# A nanobody against the strand surface of CasE

The site on CasE, a CRISPR Cascade subunit from Marinomonas, poses a problem of mixed chemistry. It consists mostly of β-strands, with hydrophobic side chains lying among charged ones. A binder has to cover nonpolar surface while leaving those charges either paired or in water.

Target sequence: MFLSKVSFQSSDQARLMLAGLGNKGVYSSHQALWQLFTNDEARSFLFREEQDGQGRPVFYVQSENEPEVDSSCFKVQSKRFEPKLYSGQRLSFSLRANPTVTVKNFQGKNQRHDVMMHAKRNAKHDGVTDPEEVKALMEQAAQQWLAAPDRLQDWGITLDALPFIKSYQQHRSRKSSDTTIQFSSVDYEGVLTVQDPDRFIGKLKQGVGKSKALGCGLILIKPI

Starting nanobody: QVQLVESGGGVVQPGRSLRLSCAASGSISSIDTMGWYRQAPGKQRELVASIVIRIGLTNYADSVKGRFTISRDNSKNTMYLQMNSLKPEDTAVYYCYAIPDVLEYLFNPEGYAYWGQGTQVTVSS

This is the structural model for those sequences.
Amino acid sequence: MFLSKVSFQSSDQARLMLAGLGNKGVYSSHQALWQLFTNDEARSFLFREEQDGQGRPVFYVQSENEPEVDSSCFKVQSKRFEPKLYSGQRLSFSLRANPTVTVKNFQGKNQRHDVMMHAKRNAKHDGVTDPEEVKALMEQAAQQWLAAPDRLQDWGITLDALPFIKSYQQHRSRKSSDTTIQFSSVDYEGVLTVQDPDRFIGKLKQGVGKSKALGCGLILIKPI
Amino acid sequence: QVQLVESGGGVVQPGRSLRLSCAASGSISSIDTMGWYRQAPGKQRELVASIVIRIGLTNYADSVKGRFTISRDNSKNTMYLQMNSLKPEDTAVYYCYAIPDVLEYLFNPEGYAYWGQGTQVTVSS
Repeated sequence: MFLSKVSFQSSDQARLMLAGLGNKGVYSSHQALWQLFTNDEARSFLFREEQDGQGRPVFYVQSENEPEVDSSCFKVQSKRFEPKLYSGQRLSFSLRANPTVTVKNFQGKNQRHDVMMHAKRNAKHDGVTDPEEVKALMEQAAQQWLAAPDRLQDWGITLDALPFIKSYQQHRSRKSSDTTIQFSSVDYEGVLTVQDPDRFIGKLKQGVGKSKALGCGLILIKPI
Repeated sequence: QVQLVESGGGVVQPGRSLRLSCAASGSISSIDTMGWYRQAPGKQRELVASIVIRIGLTNYADSVKGRFTISRDNSKNTMYLQMNSLKPEDTAVYYCYAIPDVLEYLFNPEGYAYWGQGTQVTVSS
């Protein structure tokens, strides 16, 4: 598979595309990045949107196929990504995720909530008013979501420490004039140990959790 | 760019102590991991100790556990290696290294890590 860093060219076409993205949120970023994969079927890539020192978007893209490097809008750096994983291997990771929890209401019906918003709502219900205490409870919920034993076993990893919460954001993105997408994202950083290399490589390829089309679920790794 | 400057090497007798320092400068806000490698003549470079800065996680080679301690002074952007109970087998060139965060690492033109110039440690009678 391929890992790419995607930024904007200094062309007039790039400036027009930047203007269009700035008002529409992360959903439009997914649509714009499809231009790099003109021969691909359906959703075949994962991405994460960052900003450069001038506030312009920079994308980290993982794909099965090599992206087009000759673009009037994009500047693309691409490399093969073929990690050789082994059991007991320790890696640093970065992950933007959309953590959710499902709870039953009084009627026994399942309802899905963002873990950060769920924790905030519970803190308010319990009379917690200090903004820093609310923030700490929200971060703890996000840490516990990633550290959940069933999740870690499914991903074929353990965590060497509680993950660092680098940031969390509430997103609003317009899909159409009648439809607004709302979700929360959490940027995790930490150290993991590979327990099941085949399972973990599968999760690296397919991505993890919700909102992949909105720039979540891409696990990025490096040596310690 | 990140620049790393080691100091504190020298010649000492077995059983004595040395403290190595590594001062970091430049674009240091993106550094995730710092540590020390060593290389004895005719041998491969080996990890001695490392620290993952944001979570405080330390790692030591088995040969130095309980004798060496890695620490950091955030106010001076300086990392230390306290080396106690030194043995002749600890004789090597010691290199400070730093690895950027995952996003910077992935497309870093400097390769995997930034390296210092090395400092010689000699343990002899």

All structures and binding changes here are computed predictions, not measurements. Numbering is sequential along each chain, without an antibody scheme, and every mutation is in the binder.

The starting design is the first baseline. Its CDR2 lies against target F164 and V191, its CDR1 reaches target S92 and K222, and its CDR3 spans the strands carrying target L3, Y60 and L220.

## Round 1: L57V, Y97I, F107I

Together, L57V, Y97I and F107I rank worse than the baseline. In CDR3, F107 lies against target L3, S4, K5, Y60, Q77 and K79, whereas isoleucine reaches only K5 and Y60. Losing the broad ring is the likeliest cause, since binder position 57 still meets target V191 and position 97 has no stable contact either way.

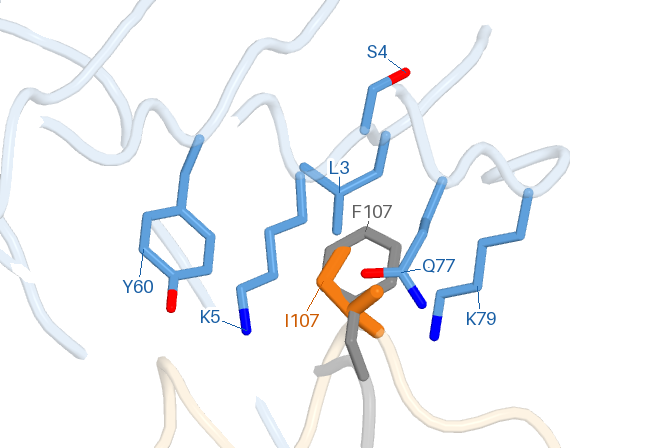
F107I near target L3, K5 and Y60, with the old side chain gray, the new one orange and target residues blue. Dashes in these pictures mark polar contacts in a single prediction; the description keeps to bonds found in a majority of the models.

## Round 2: V102Q, F107N

V102Q with F107N gives a large predicted loss. In CDR3, glutamine adds a hydrogen bond to the target I221 backbone but gives up valine's contacts with S92 and F93. Asparagine at 107 retains only target K5. Both amides are costly to remove from water and probably replace nonpolar packing poorly.

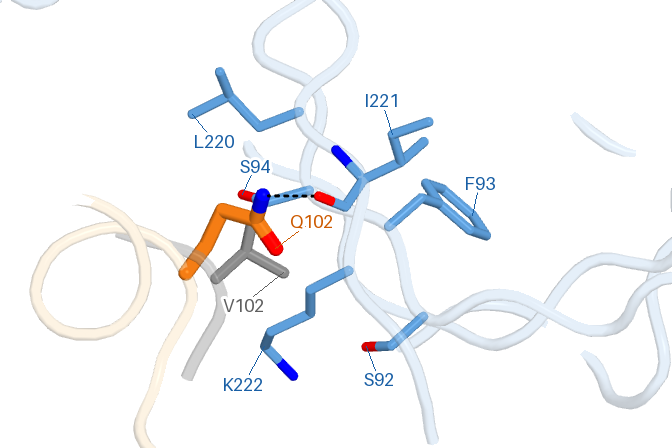
V102Q among target S92–S94 and L220–K222.

## Round 3: S50T, L103I

S50T and L103I leave predicted binding about level, so the baseline stays. Position 50 in CDR2 makes no lasting contact. In CDR3, I103 keeps target R48 and Y60 and exchanges E50 for L220, suggesting room for a similar aliphatic shape.

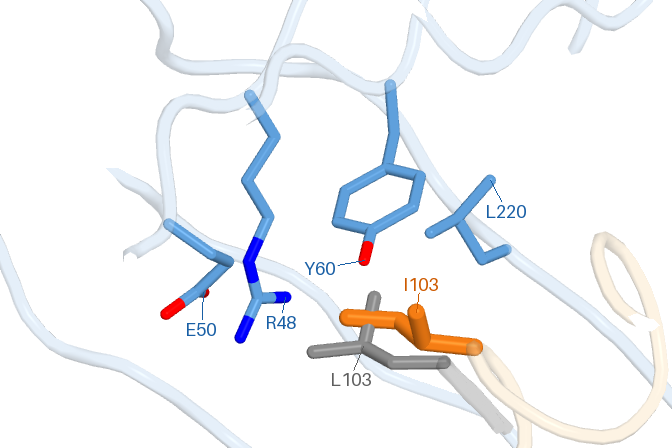
L103I beside target R48, E50, Y60 and L220.

## Round 4: D32S, D101A

D32S and D101A rank better and enter the baseline. In CDR1, D32 forms a salt bridge with target K222 and a hydrogen bond with S92; serine simply hydrogen-bonds to K222. CDR3 position 101 only grazes the target before and after. The contacts do not readily explain the gain, though shedding partly buried carboxylates may help.

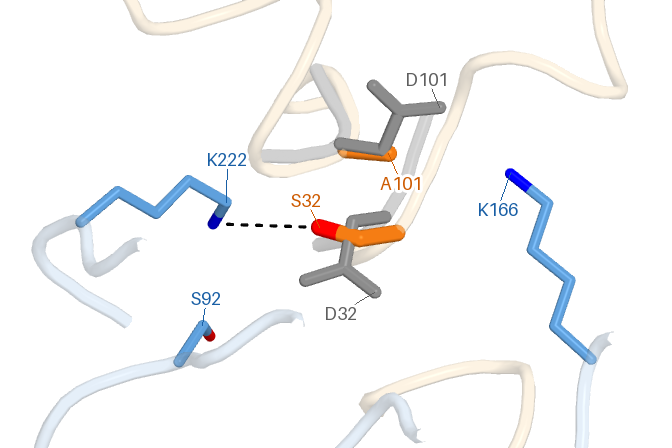
D32S and D101A near target S92, K166 and K222.

## Round 5: R54F, L103M

R54F plus L103M is predicted to impair binding. In CDR2, F54 keeps target F164 and also touches E189, while M103 adds target R48 and L220. Extra contact is thus no guarantee of a gain. A nonpolar ring may suit the acidic E189 less well than arginine, and flexible methionine may cost more to immobilize.

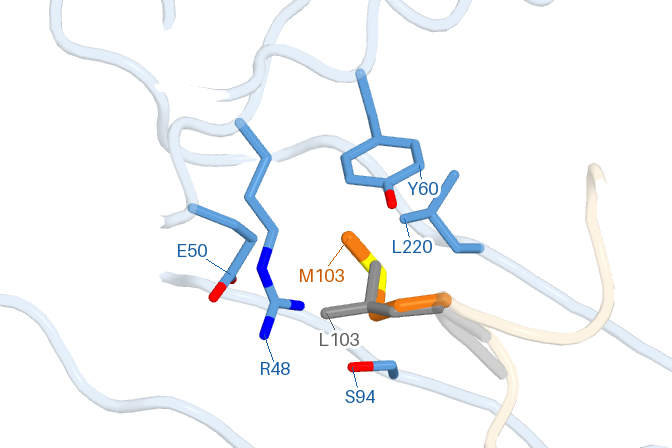
L103M with target R48, E50, Y60 and L220.

## Round 6: R54H, Y105H, F107L

The combination of R54H, Y105H and F107L ranks far worse. H54 still meets target F164, so suspicion falls on CDR3. There H105 loses target P223, L107 holds only K5, and the backbone hydrogen bond from binder L106 to target K79 disappears. The larger rings may help seat this loop.

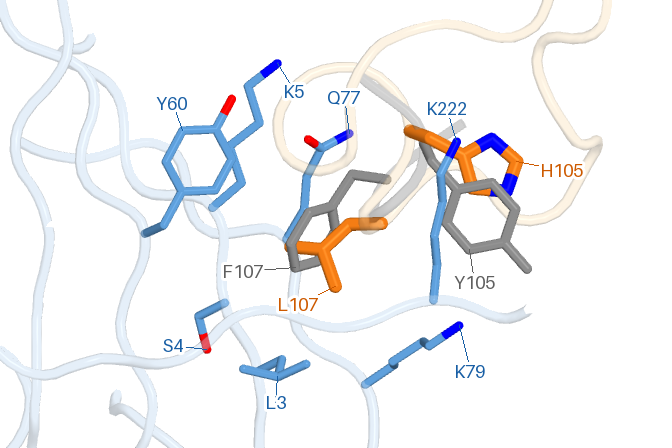
F107L and Y105H with target K5, Y60, K79 and K222.

## Round 7: T33I, L57I

With T33I and L57I, the design comes out behind in the prediction. Position 33 in CDR1 remains marginal to the interface, while I57 in CDR2 keeps target V191 and adds D160 and A161. These contacts leave the loss unexplained.

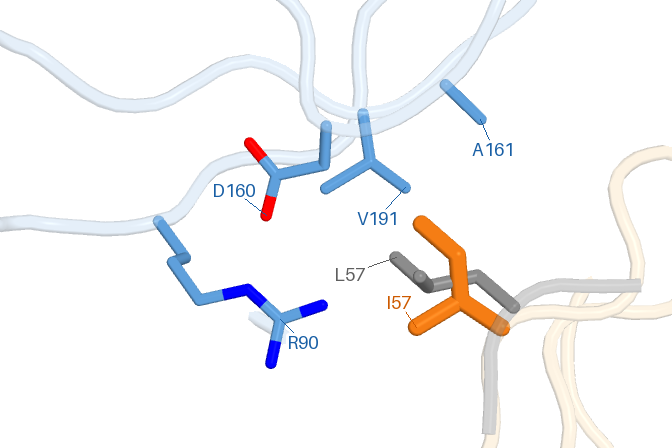
L57I near target R90, D160, A161 and V191.

## Round 8: P100V, A101N

P100V and A101N are expected to enhance affinity, and both carry forward. These CDR3 positions only brush target K222, before and after. Replacing proline frees the backbone and might let the neighboring residues settle better, but the contacts offer no direct explanation.

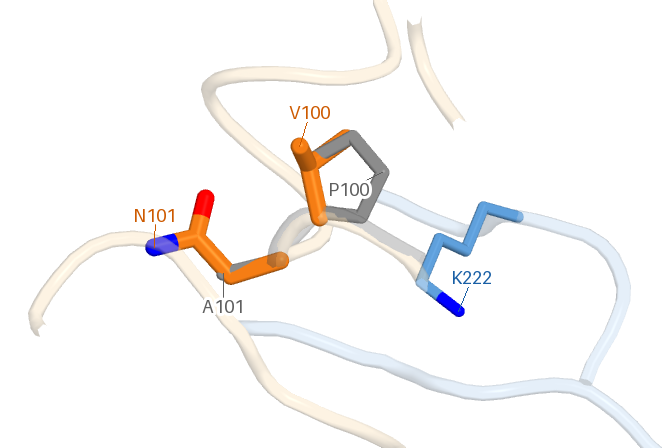
P100V and A101N beside target K222.

## Round 9: V52T, I55V

Pairing V52T with I55V in CDR2 brings a predicted loss. I55 covers target A161, F164, G190 and V191, but the shorter valine reaches only A161. The more polar T52 leaves target V191 for I224. Both mutations withdraw from the same hydrophobic patch, which plausibly accounts for the result.

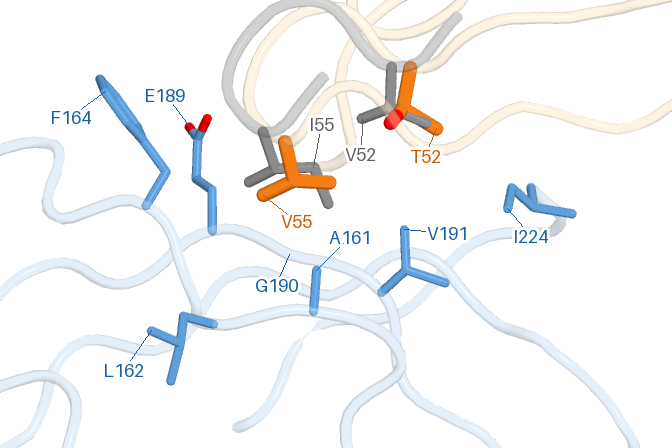
I55V and V52T near target A161, F164, V191 and I224.

## Round 10: L57M, V100I

L57M and V100I rank worse. Methionine keeps leucine's contacts with target D160 and V191, and position 100 still skims K222. Binder I55 loses target A161, hinting at a shift in CDR2, although the cause is uncertain.

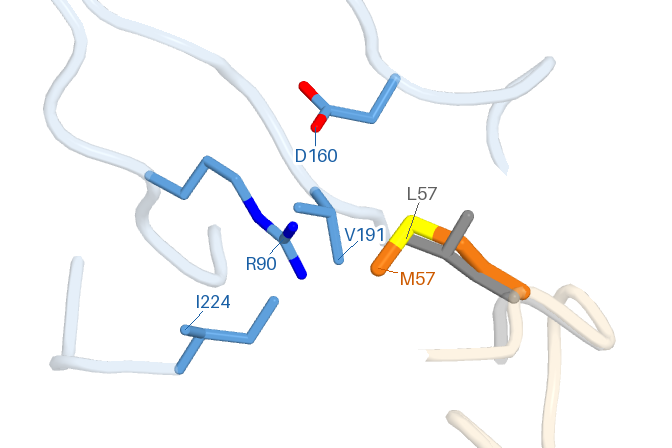
L57M beside target R90, D160 and V191.

## Round 11: I55D, F107L

I55D with F107L is expected to reduce affinity sharply. The complex cannot be modelled reliably, so the new contacts are unknown. Chemically, aspartate is a poor match for the patch around target F164 and V191, and leucine lacks the flat face that F107 offers.

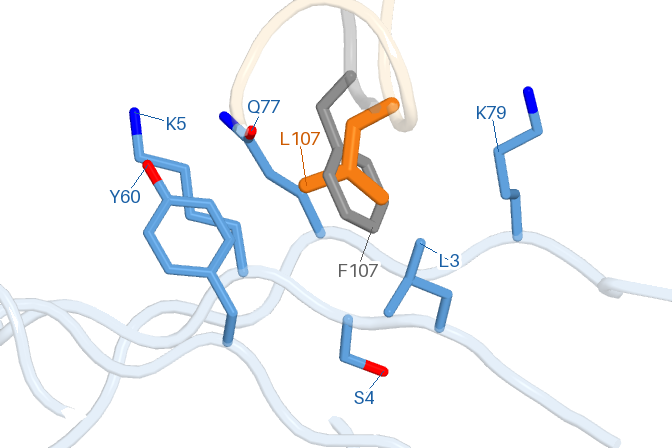
F107L and target L3, K5, Y60 and K79.

## Round 12: L103N, F107W

L103N and F107W come out far behind in the prediction, again without a dependable binding geometry. Asparagine may forfeit leucine's packing against target E50 and Y60, and tryptophan may be too bulky for the F107 site. Neither idea is tested separately.

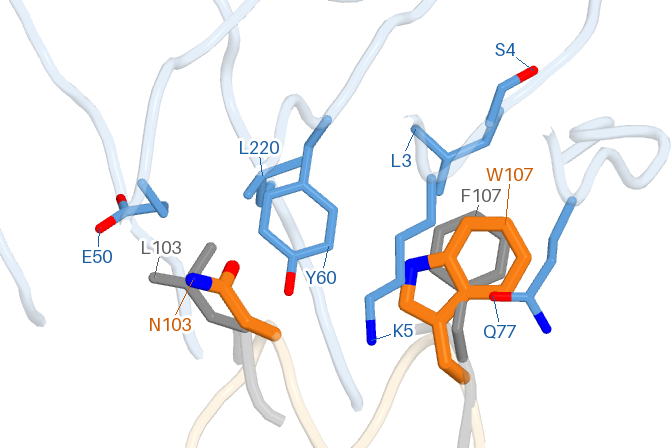
F107W and L103N with target K5, E50 and Y60.

## Round 13: I99E, P109E, A113E

The CDR3 mutations I99E, P109E and A113E are predicted to improve binding and join the baseline. Where I99 hardly reaches the target, E99 forms a salt bridge with K222. E109 gains a hydrogen bond to target Q77, where proline has no regular partner, and position 113 still has none. The new polar pairings are the likely contributors, though their shares are unknown.

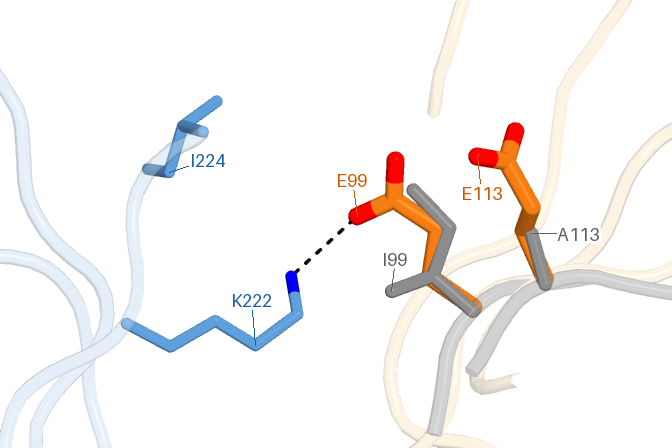
I99E and A113E with target K222 and I224.

## Round 14: Y105D, F107Y

A large predicted loss follows Y105D and F107Y. Y107 preserves the phenylalanine contacts and adds hydrogen bonds to the backbone of target L3 and S4. D105 stays against target K222 without a salt bridge and loses P223. The missing ring at 105 may be responsible, but accommodating the hydroxyl at 107 could also cost, as binder L106 loses target L3.

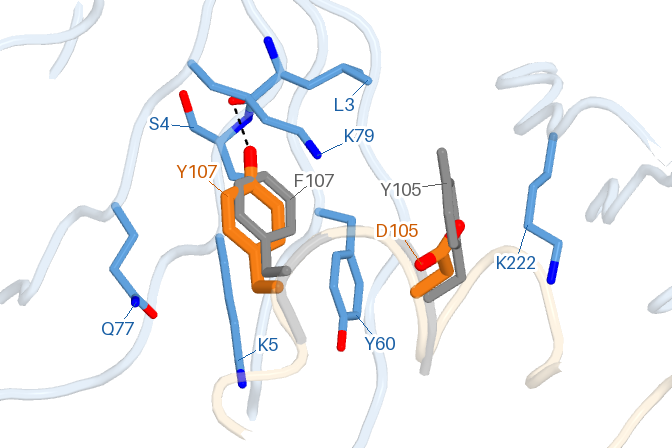
F107Y and Y105D near target L3, S4, Y60 and K222.

## Round 15: Y105H, F107L

Y105H and F107L rank far worse. H105 loses target P223, L107 loses Y60 and Q77, and binder L106 again gives up its backbone hydrogen bond to target K79. This echoes round 6 and shows that, on this baseline, the pair is enough for a large predicted loss without R54H.

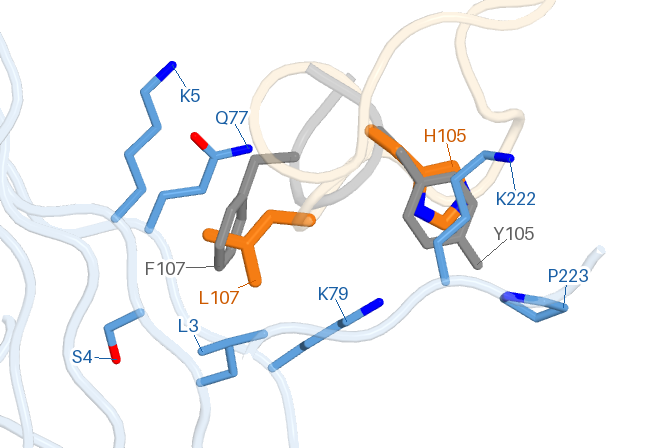
F107L and Y105H with target K5, Q77, K79 and P223.

## Round 16: I55L, L103W, L106F

I55L, L103W and L106F are predicted to impair binding greatly. L55 loses target A161 and P163, suggesting that branching matters as well as size. W103 trades target E50 for S94, K166 and L220, while F106 leaves Y60 and L220 for F81. The bulkier rings may displace a closely fitted CDR3.

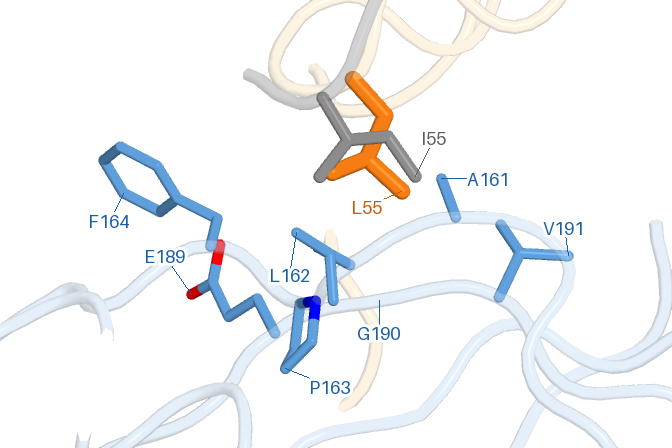
I55L beside target A161, P163, F164 and V191.

## The resulting design

The best design is that of round 13, which ranks far better than the start and has a confidently predicted interface. Relative to the start, it carries D32S, I99E, P100V, D101N, P109E and A113E.

Final nanobody: QVQLVESGGGVVQPGRSLRLSCAASGSISSISTMGWYRQAPGKQRELVASIVIRIGLTNYADSVKGRFTISRDNSKNTMYLQMNSLKPEDTAVYYCYAEVNVLEYLFNEEGYEYWGQGTQVTVSS

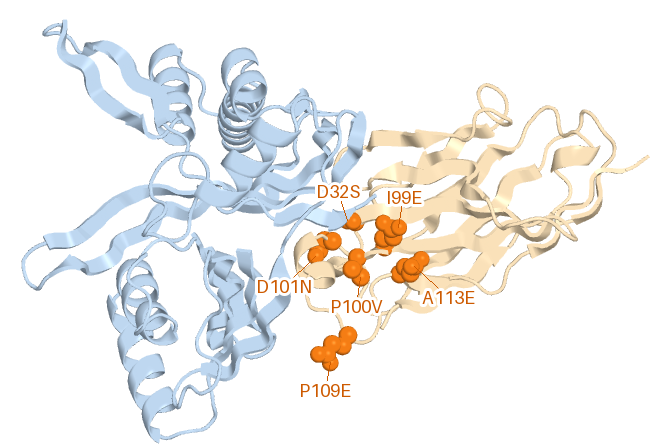
The final complex, with the target pale blue, the binder pale orange and side chains that differ from the start as orange spheres.

## What this target wants

The predictions favor closely fitted hydrophobic side chains, although every round combines mutations, so individual preferences are inferences. In CDR3, that means F107 against target L3–K5, Y60, Q77 and K79, and Y105 over target K222 and P223. Alongside them sit aliphatic V102, L103 and L106, with isoleucine apparently tolerated at 103. In CDR2, I55, supported by V52 and L57, covers the patch around target F164 and V191.

The predicted gains come from around this core: glutamates at binder 99 and 109 facing target K222 and Q77, neutral residues at 32 and 101, and valine at 100. The predictions disfavor designs that replace F107, even with another aromatic, shrink Y105, shorten or rebranch I55, put polar groups in the hydrophobic core, or crowd positions 103 and 106 with large rings.